A tryptophan on a helix offers the broadest side chain at this site on a bacterial thioesterase domain-containing protein. Nearby lie strands and loops rich in acidic residues and arginines. The binder is an antibody Fv, made of heavy-chain (HC) and light-chain (LC) variable domains. All structures and effects on binding described here come from a predictive model, not from experiments.

Target sequence: MTLTPKERAARAAQAMWSPDRASQWLGMELAEVDEGAATLRLTVEPHHCNGHGMCHGGITFALADSAFAFACNSRNAATVAQQNNITYVAPAREGDTLTARAQERALNGRSGAYDVQVPTRPVP

Starting Fv: VH: QVQLVQSGAEVKKPGASVKVSCKASGYLIQYQALHWVRQAPGQGLEWMGRIFISNDPDKYAPRLQDRVTMTRDTSTSTVYMELSSLRSEDTAVYYCARLHVYDPYYWGQGTTVTVSS VL: DVVMTQSPLSLPVTLGQPASISCKSSQSLVGSDGYSRLNWFQQRPGQSPRRLIYEASNRDSGVPDRFSGSGSGTDFTLKISRVEAEDVGVYYCMQQLGVLLTFGQGTRLEIK

This is the structural model for those sequences.
Amino acid sequence: MTLTPKERAARAAQAMWSPDRASQWLGMELAEVDEGAATLRLTVEPHHCNGHGMCHGGITFALADSAFAFACNSRNAATVAQQNNITYVAPAREGDTLTARAQERALNGRSGAYDVQVPTRPVP
Amino acid sequence: QVQLVQSGAEVKKPGASVKVSCKASGYLIQYQALHWVRQAPGQGLEWMGRIFISNDPDKYAPRLQDRVTMTRDTSTSTVYMELSSLRSEDTAVYYCARLHVYDPYYWGQGTTVTVSS
Amino acid sequence: DVVMTQSPLSLPVTLGQPASISCKSSQSLVGSDGYSRLNWFQQRPGQSPRRLIYEASNRDSGVPDRFSGSGSGTDFTLKISRVEAEDVGVYYCMQQLGVLLTFGQGTRLEIK
């Protein structure tokens, strides 16, 4: 039985999400997974912030890294990232909802190039 | 496709506890938090809190924190809300809901809880 | 705690005429991106609430364009350009800046 690309991505996401305690513990939520793409969200809470009330850059990086990992593994096959381009928005504050969307730009065999964007709101 | 199906109506006495269940289908509850919202007869909506991984009072409305416990069971795709020390003013319809900022909202059908002597 | 205050609480409207509902927040709802995290809901009699507007002014999918939202910061307005019989119900604003949510008291819209 042949899965559609979206069904394959969903199964890969489920297998990957279940043991991903770090993403869950930080409060990341999986919004969408498609072939070569993933969207995760994080609403910034006090424990994500530095002493100035700004979301710690390490938290934003972790969100971007998780989005990339889900996009990279969406084909349920081994894929090695050859190139990543990550674009961060201005620092977020408590109450903001960060959206990290990772998207495959090129795939050559088992190697892929990915763009990851982390705006404080999704682009329509 | 996403559906939230809640347990049946309950009648309770003051001082008792009630535990309402919400079974989700069409998505995995481990991915996203679920919220509880209640509505007393003839009154407006009151947000009670949200549950993601486990009981976390910091995610509940401040005036209910001491009396509410929310939990989940991913093996049955079910979320629970337990409200203790019931009072007559807790008489309401209790909704579970998926309320994510940029995604479609989904609501359960509601569970009527009646607290009377 | 963020307090959301709606006015009026009761709004009788003649069929086909416009309606306007105000919502005020005790704190700014503006996120780091400059957009306000304010939603509007409709609850028809006997039904679960339905989101109409998100981010103060964006209509949700399937919502008729006679509904519009405006405002920013702390002051928001929901407008219905021509009220139809199916619009009867209670309308709520809700703030969603952060993990703790707050509803307004609701505005009951009735056809007179």
């Amino acid at each position: 039985m042949t899965l559609t690309p979206k069904e394959r991505a969903a199964r890969a996401a489920q297998a990957m999400w279940s043991p991903d305690r770090a993403s869950q513990w930080l409060g990341m939520e999986l919004a969408e997974v498609d072939e070569g793409a993933a969207t995760l969200r994080l609403t910034v809470e006090p424990h994500h912030c530095n002493g100035h009330g700004m979301c710690h850059g390490g938290i934003t990086f972790a969100l971007a890294d998780s989005a990339f990992a889900f996009a990279c593994n969406s084909r349920n096959a081994a894929t090695v990232a050859q190139q990543n381009n990550i674009t961060y928005v201005a620092p977020a504050r408590e109450g903001d909802t960060l959206t990290a969307r990772a998207q495959e730009r090129a795939l050559n065999g088992r190697s892929g190039a990915y763009d990851v964007q982390v705006p404080t709101r999704p682009v329509p | 496709q996403v559906q939230l199906v809640q347990s049946g109506a309950e009648v309770k006495k003051p001082g008792a506890s009630v535990k309402v269940s919400c079974k989700a289908s069409g998505y995995l509850i481990q991915y996203q938090a679920l919220h509880w919202v209640r509505q007393a007869p003839g009154q407006g909506l009151e947000w009670m809190g949200r549950i993601f991984i486990s009981n976390d009072p910091d995610k509940y409305a401040p005036r209910l924190q001491d009396r509410v416990t929310m939990t989940r069971d991913t093996s049955t795709s079910t979320v629970y809300m337990e409200l203790s020390s019931l009072r007559s003013e807790d008489t309401a319809v209790y909704y579970c809901a998926r309320l994510h900022v940029y995604d479609p909202y989904y609501w359960g059908q509601g569970t009527t809880v009646t607290v009377s002597s | 705690d963020v307090v959301m205050t709606q006015s009026p609480l009761s709004l009788p409207v003649t069929l086909g005429q416009p309606a306007s509902i105000s919502c005020k927040s005790s704190q700014s709802l503006v996120g780091s991106d400059g957009y306000s995290r304010l939603n509007w809901f409709q609850q028809r009699p006997g039904q679960s609430p339905r989101r109409l507007i998100y981010e103060a002014s964006n209509r949700d999918s399937g919502v008729p364009d006679r509904f519009s939202g405006s405002g920013s910061g702390t002051d928001f307005t929901l407008k219905i350009s021509r009220v139809e019989a199916e619009d009867v119900g209670v309308y709520y604003c809700m703030q969603q800046l952060g993990v703790l949510l707050t509803f307004g008291q609701g505005t009951r819209l009735e056809i007179k």

Numbering is sequential along each chain. Binder residues carry HC or LC, and unlabelled residues belong to the target.

At the start, HC Y31 lies against the tryptophan, W17, and pairs its backbone with that of L30. HC D103 forms a salt bridge with R41, while the LC loops meet G95, D96 and R121. Each mutant is built on, and compared with, the best design so far, called the template.

The first mutant combines HC A33→K with LC R37→L, and computed binding goes down sharply. In the template, the backbone of HC A33 hydrogen-bonds to E29, and LC R37 bonds to the backbone of T120. Lysine may be too long for the alanine's place despite the nearby acid, and leucine cannot supply the arginine's hydrogen bond. These are inferences, since the model cannot place the mutant reliably.

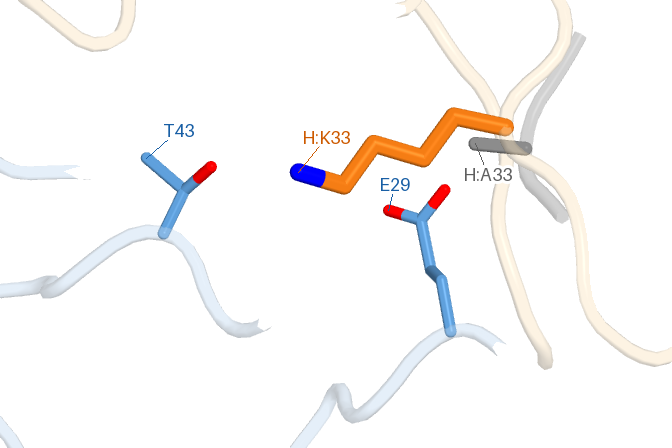
HC A33→K overlaid on the template's pose near E29 and T43, with the old side chain gray, the new one orange and target residues blue. The close-ups each come from a single predicted structure, whose polar contacts are dashed; the text goes by what most predictions agree on, which may be fewer bonds.

With LC G31→R and LC V99→T, the predicted effect is strongly negative. LC G31 only grazes R93 and D96, while LC V99 rests on T43 and E45. No dependable complex emerges, but an arginine could crowd the loop or repel R93, and threonine makes a packing side chain more polar.

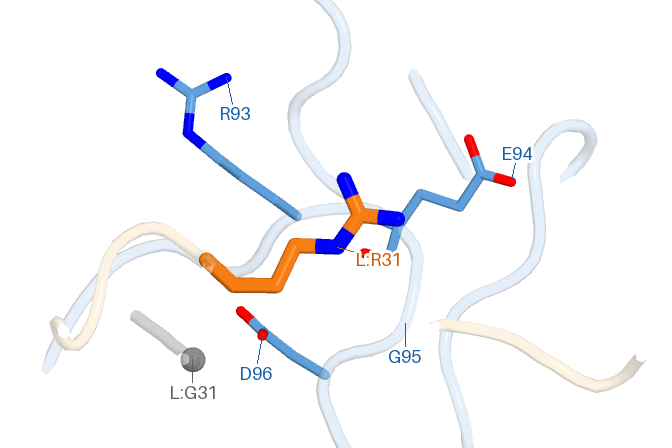
LC G31→R beside R93, E94, G95 and D96.

Pairing HC L28→S with LC R37→S makes the Fv much less likely to bind, by the model. Serine is probably too short to reproduce either the leucine's packing on Q14 or the arginine's bond to T120, although the mutant's position is uncertain. Both mutants lacking LC R37 fare badly, but each carries another replacement that could be responsible.

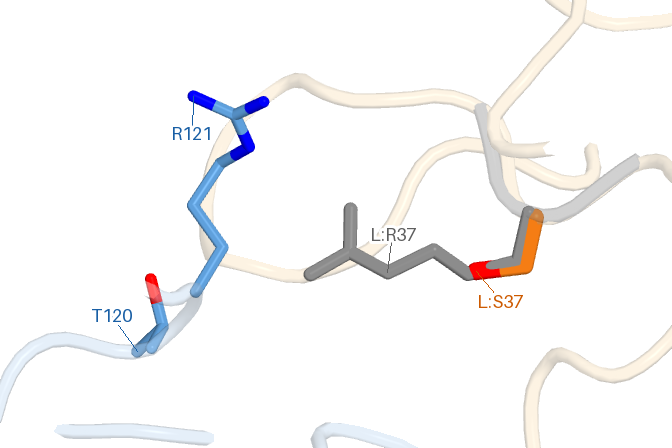
LC R37→S overlaid on the template's pose, with T120 and R121.

Next come HC P57→L and LC V99→I, and computed binding goes up. The proline has no consistent partner, whereas the leucine sets its hydrophobic side chain against W25. LC I99 keeps the valine's contacts with T43 and E45. Elsewhere, HC Y27 gains hydrogen bonds to K6 and the V33 backbone, while HC L28 leaves Q14 and HC Q30 leaves W17. The benefit cannot be assigned to one replacement, and both enter the template.

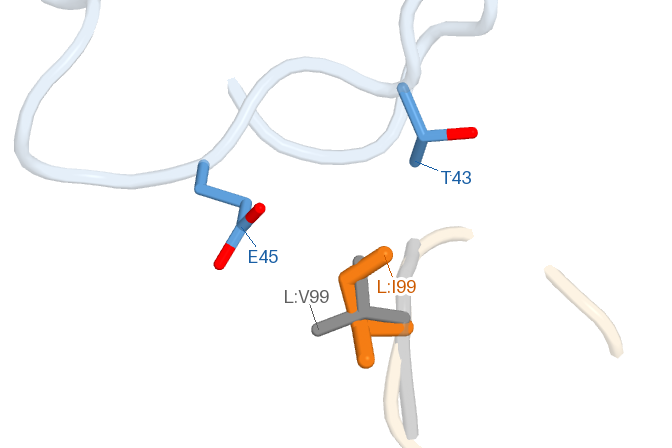
LC V99→I beside T43 and E45.

The predicted effect of LC S32→D with LC G98→K is negative. LC S32 hydrogen-bonds to D96 through both backbone and side chain. Aspartate trades these bonds for a salt bridge with R93 and brings its negative charge close to D96. The lysine reaches E94, but the glycine's backbone bond to G95 disappears. New salt bridges apparently fail to repay the lost hydrogen bonds, and the template stays.

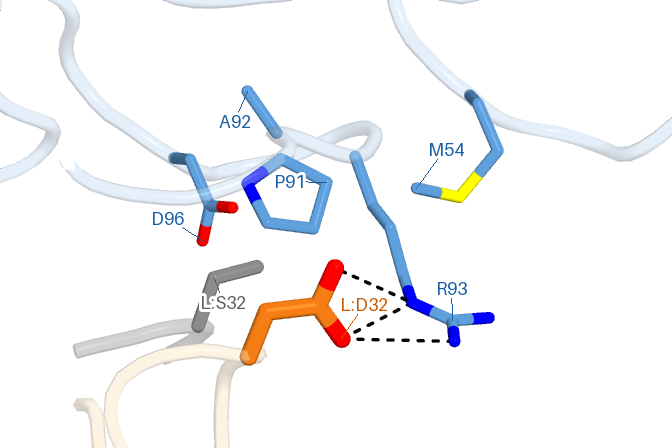
LC S32→D with P91, A92, R93 and D96.

HC Y31→F together with LC D33→N leaves computed binding essentially unchanged. Phenylalanine preserves the packing on Q14, W17 and L30 and the backbone bond to L30, and also touches A13. Asparagine stays against R121 without the salt bridge, while LC Y35 gains a hydrogen bond to that arginine. The hydroxyl and the charge therefore seem dispensable, unless opposing effects cancel. Neither replacement is kept.

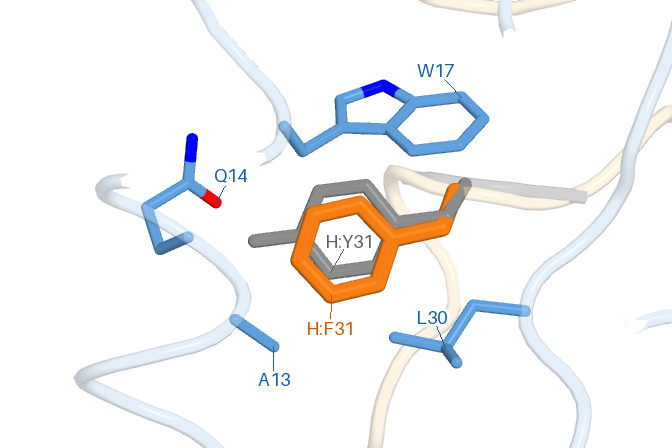
HC Y31→F among A13, Q14, W17 and L30.

When HC Q32→I accompanies LC Y35→D, computed binding goes far down. The template's glutamine bonds to the L30 backbone, and its tyrosine lies against R121. Isoleucine has no polar side-chain group, and aspartate, though opposite in charge to R121, offers no flat ring for it to rest on. Either loss could matter, but there is no trustworthy mutant structure to inspect.

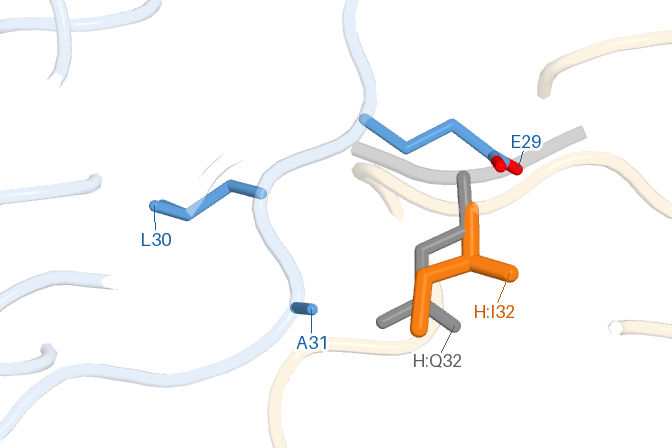
HC Q32→I beside E29, L30 and A31.

A mutant carrying LC G31→F and LC I99→V is less likely to bind, by the model. Phenylalanine covers G95 and D96, where glycine makes little contact, but the restored valine holds only E45 and misses T43. HC Y102 also loses its packing on R41 and T97, and HC Y31 its packing on Q14. Added bulk in one loop may thus cost contacts in others.

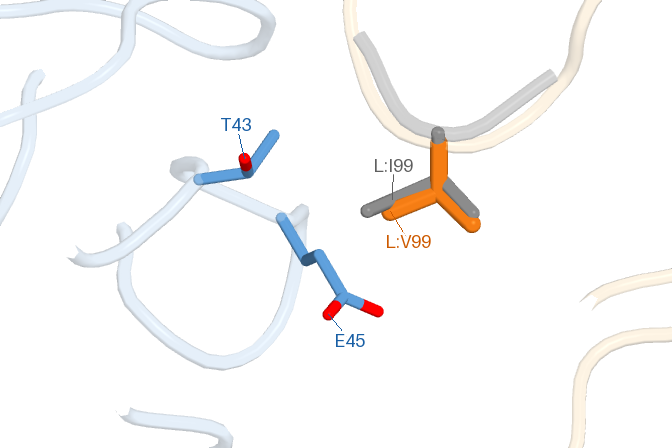
LC I99→V next to T43 and E45.

For HC R50→K with LC G98→N, the predicted effect is negative. Lysine keeps the salt bridge that HC R50 makes with E45 in this template. Asparagine, however, loses the backbone bond to G95, and neighbouring LC L97 slips off the same residue. This points to the glycine replacement as the likelier cause, perhaps because a side chain hinders the close approach of the two backbones.

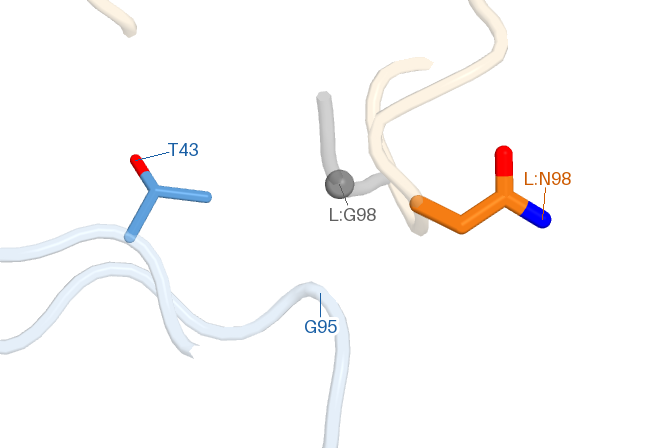
LC G98→N near T43 and G95.

HC H100→Q and LC E55→D make the Fv more likely to bind, by the model. Glutamine retains the histidine's packing on R41 and adds a hydrogen bond to E29, a natural partner for its amide. The shorter aspartate keeps the salt bridge with R121 and now packs against it too. Each replacement adds an interaction without surrendering one, and the pair is carried forward.

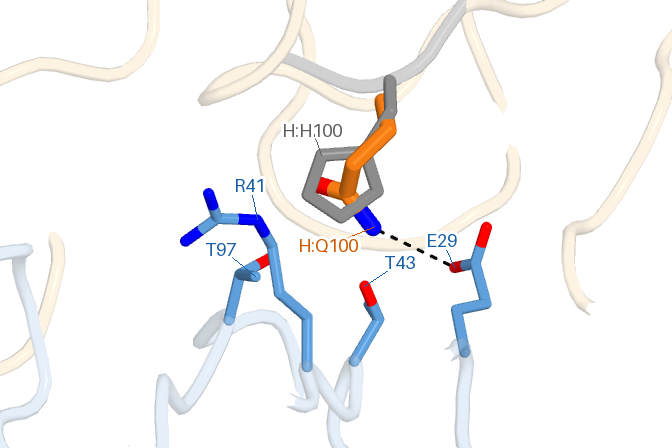
HC H100→Q with E29, R41, T43 and T97.

Introducing HC Y31→H and LC G98→D sends computed binding steeply down. Both original residues make backbone-to-backbone bonds, to L30 and G95 respectively. The model settles on no clear arrangement for the mutant. Plausibly, the smaller, more polar histidine suits W17 and L30 poorly, while aspartate adds bulk and charge beside an already acidic stretch of the target.

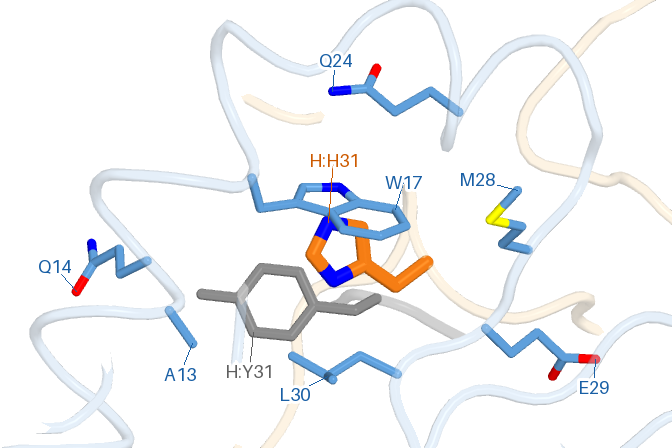
HC Y31→H overlaid on the template's pose, near Q14, W17 and L30.

With HC N55→R and HC Q100→H, computed binding goes down. Arginine still touches Q24 but lacks the asparagine's hydrogen bond to its backbone. Histidine likewise stays on R41 but gives up the bond to E29, and HC Y102 parts from T97. Contact alone seems a poor substitute for these polar interactions.

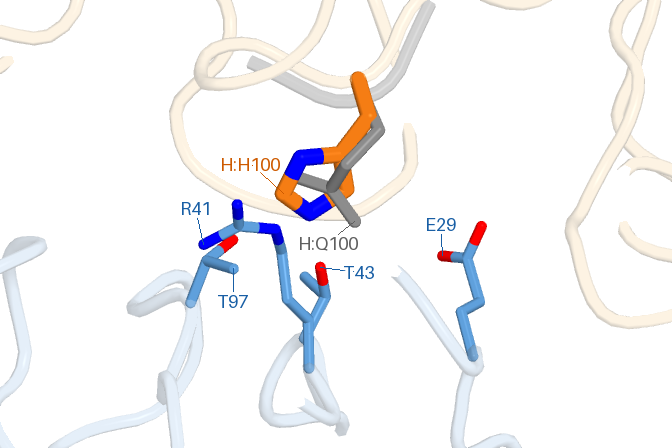
HC Q100→H beside E29, R41, T43 and T97.

HC Q100→H, this time with LC I99→T, has a negative predicted effect. Histidine touches E29 and R41 without hydrogen-bonding to E29, and HC Y102 again loses T97. Threonine keeps both partners of the isoleucine, so the contacts reveal no cost there. The recurring pattern supports glutamine at HC position 100, although it does not isolate its effect.

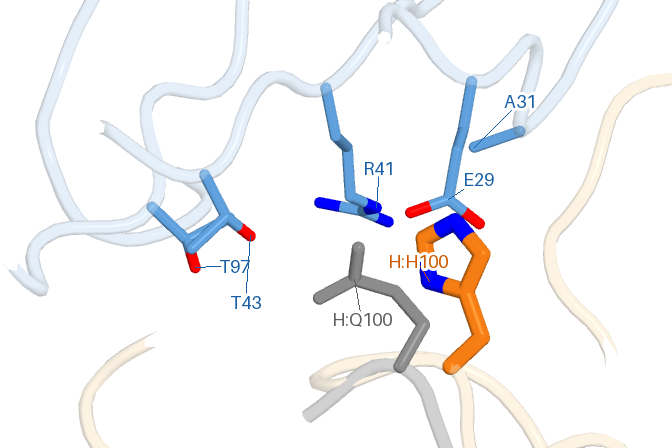
HC Q100→H with E29, A31, R41, T43 and T97.

The adjacent replacements HC S54→W and HC N55→G send computed binding up. Serine offers W17 a hydrogen bond, whereas tryptophan spreads its large ring over W17, S18 and Q24. Glycine gives up the asparagine's bond and scarcely reaches Q24, but may provide room or flexibility for its bulky neighbour. LC D55 loses its packing on R121 while keeping the salt bridge. This mutant becomes the template.

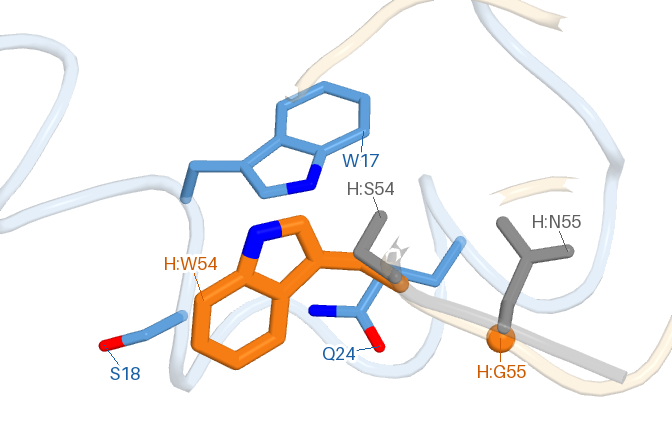
HC S54→W and HC N55→G beside W17, S18 and Q24.

Combining HC Y31→N with HC Q100→L leaves the Fv less likely to bind, by the model. Asparagine maintains the backbone bond to L30 and touches W17, but no longer reaches Q14. Leucine lies against E29, A31 and R41, placing a nonpolar group between charges where glutamine makes a hydrogen bond. HC Y102 and HC D103 also lose some of their contact with R41. Either replacement may contribute, and neither is kept.

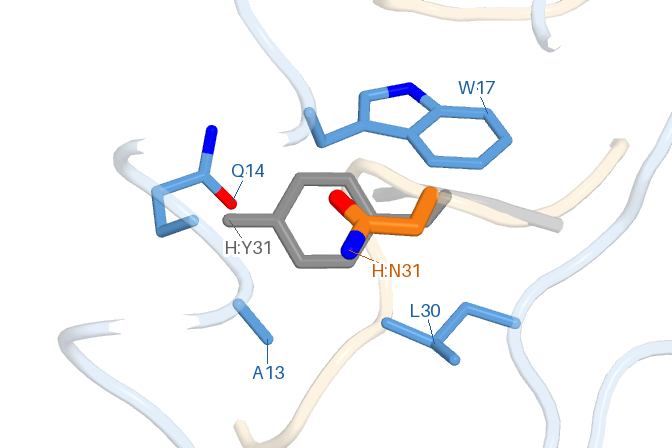
HC Y31→N among A13, Q14, W17 and L30.

The best design overall carries HC S54→W, HC N55→G, HC P57→L, HC H100→Q, LC E55→D and LC V99→I. Its computed binding is far above that of the starting Fv, and its interface is predicted with confidence.

Final Fv: VH: QVQLVQSGAEVKKPGASVKVSCKASGYLIQYQALHWVRQAPGQGLEWMGRIFIWGDLDKYAPRLQDRVTMTRDTSTSTVYMELSSLRSEDTAVYYCARLQVYDPYYWGQGTTVTVSS VL: DVVMTQSPLSLPVTLGQPASISCKSSQSLVGSDGYSRLNWFQQRPGQSPRRLIYDASNRDSGVPDRFSGSGSGTDFTLKISRVEAEDVGVYYCMQQLGILLTFGQGTRLEIK

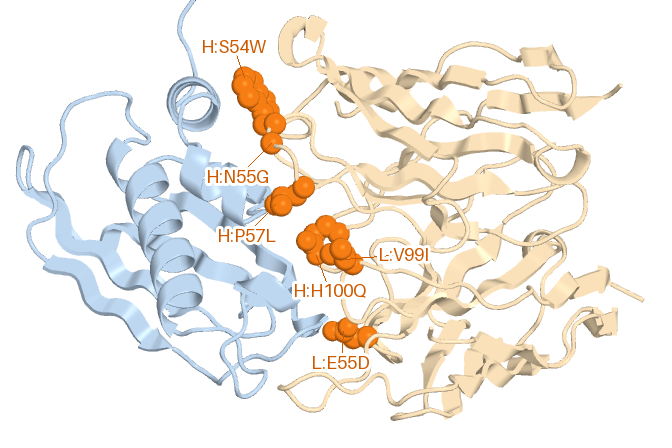
The whole final complex, with the target pale blue, the binder pale orange and side chains that differ from the start as orange spheres.

Because the replacements come in pairs, the preferences at single positions remain inferences. Around W17, the predictions favor large aromatic surfaces: tyrosine or phenylalanine at HC 31, and tryptophan at HC 54 with glycine beside it. They also favor hydrogen bonds to the target's backbone, from HC Y27 to V33, from HC Y31 and HC Q32 to L30, and from LC G98 to G95. Leucine at HC 57 and isoleucine at LC 99 are favored together, though only the isoleucine, on T43 and E45, is among the final design's main contacts.

At the charged residues, the model favors well-fitted polar partners. HC Q100 bonds to E29, HC R50 pairs with E45, and LC S32 bonds to D96. Two target arginines each receive a ring and an acid: HC Y102 and HC D103 for R41, and LC Y35 and LC D55 for R121. The predictions argue against adding side chains at LC G31 or LC G98, shrinking HC Y31 to a polar residue, or replacing LC R37 with a shorter, uncharged one. Above all, they disfavor giving up backbone hydrogen bonds merely to place a charge near its opposite.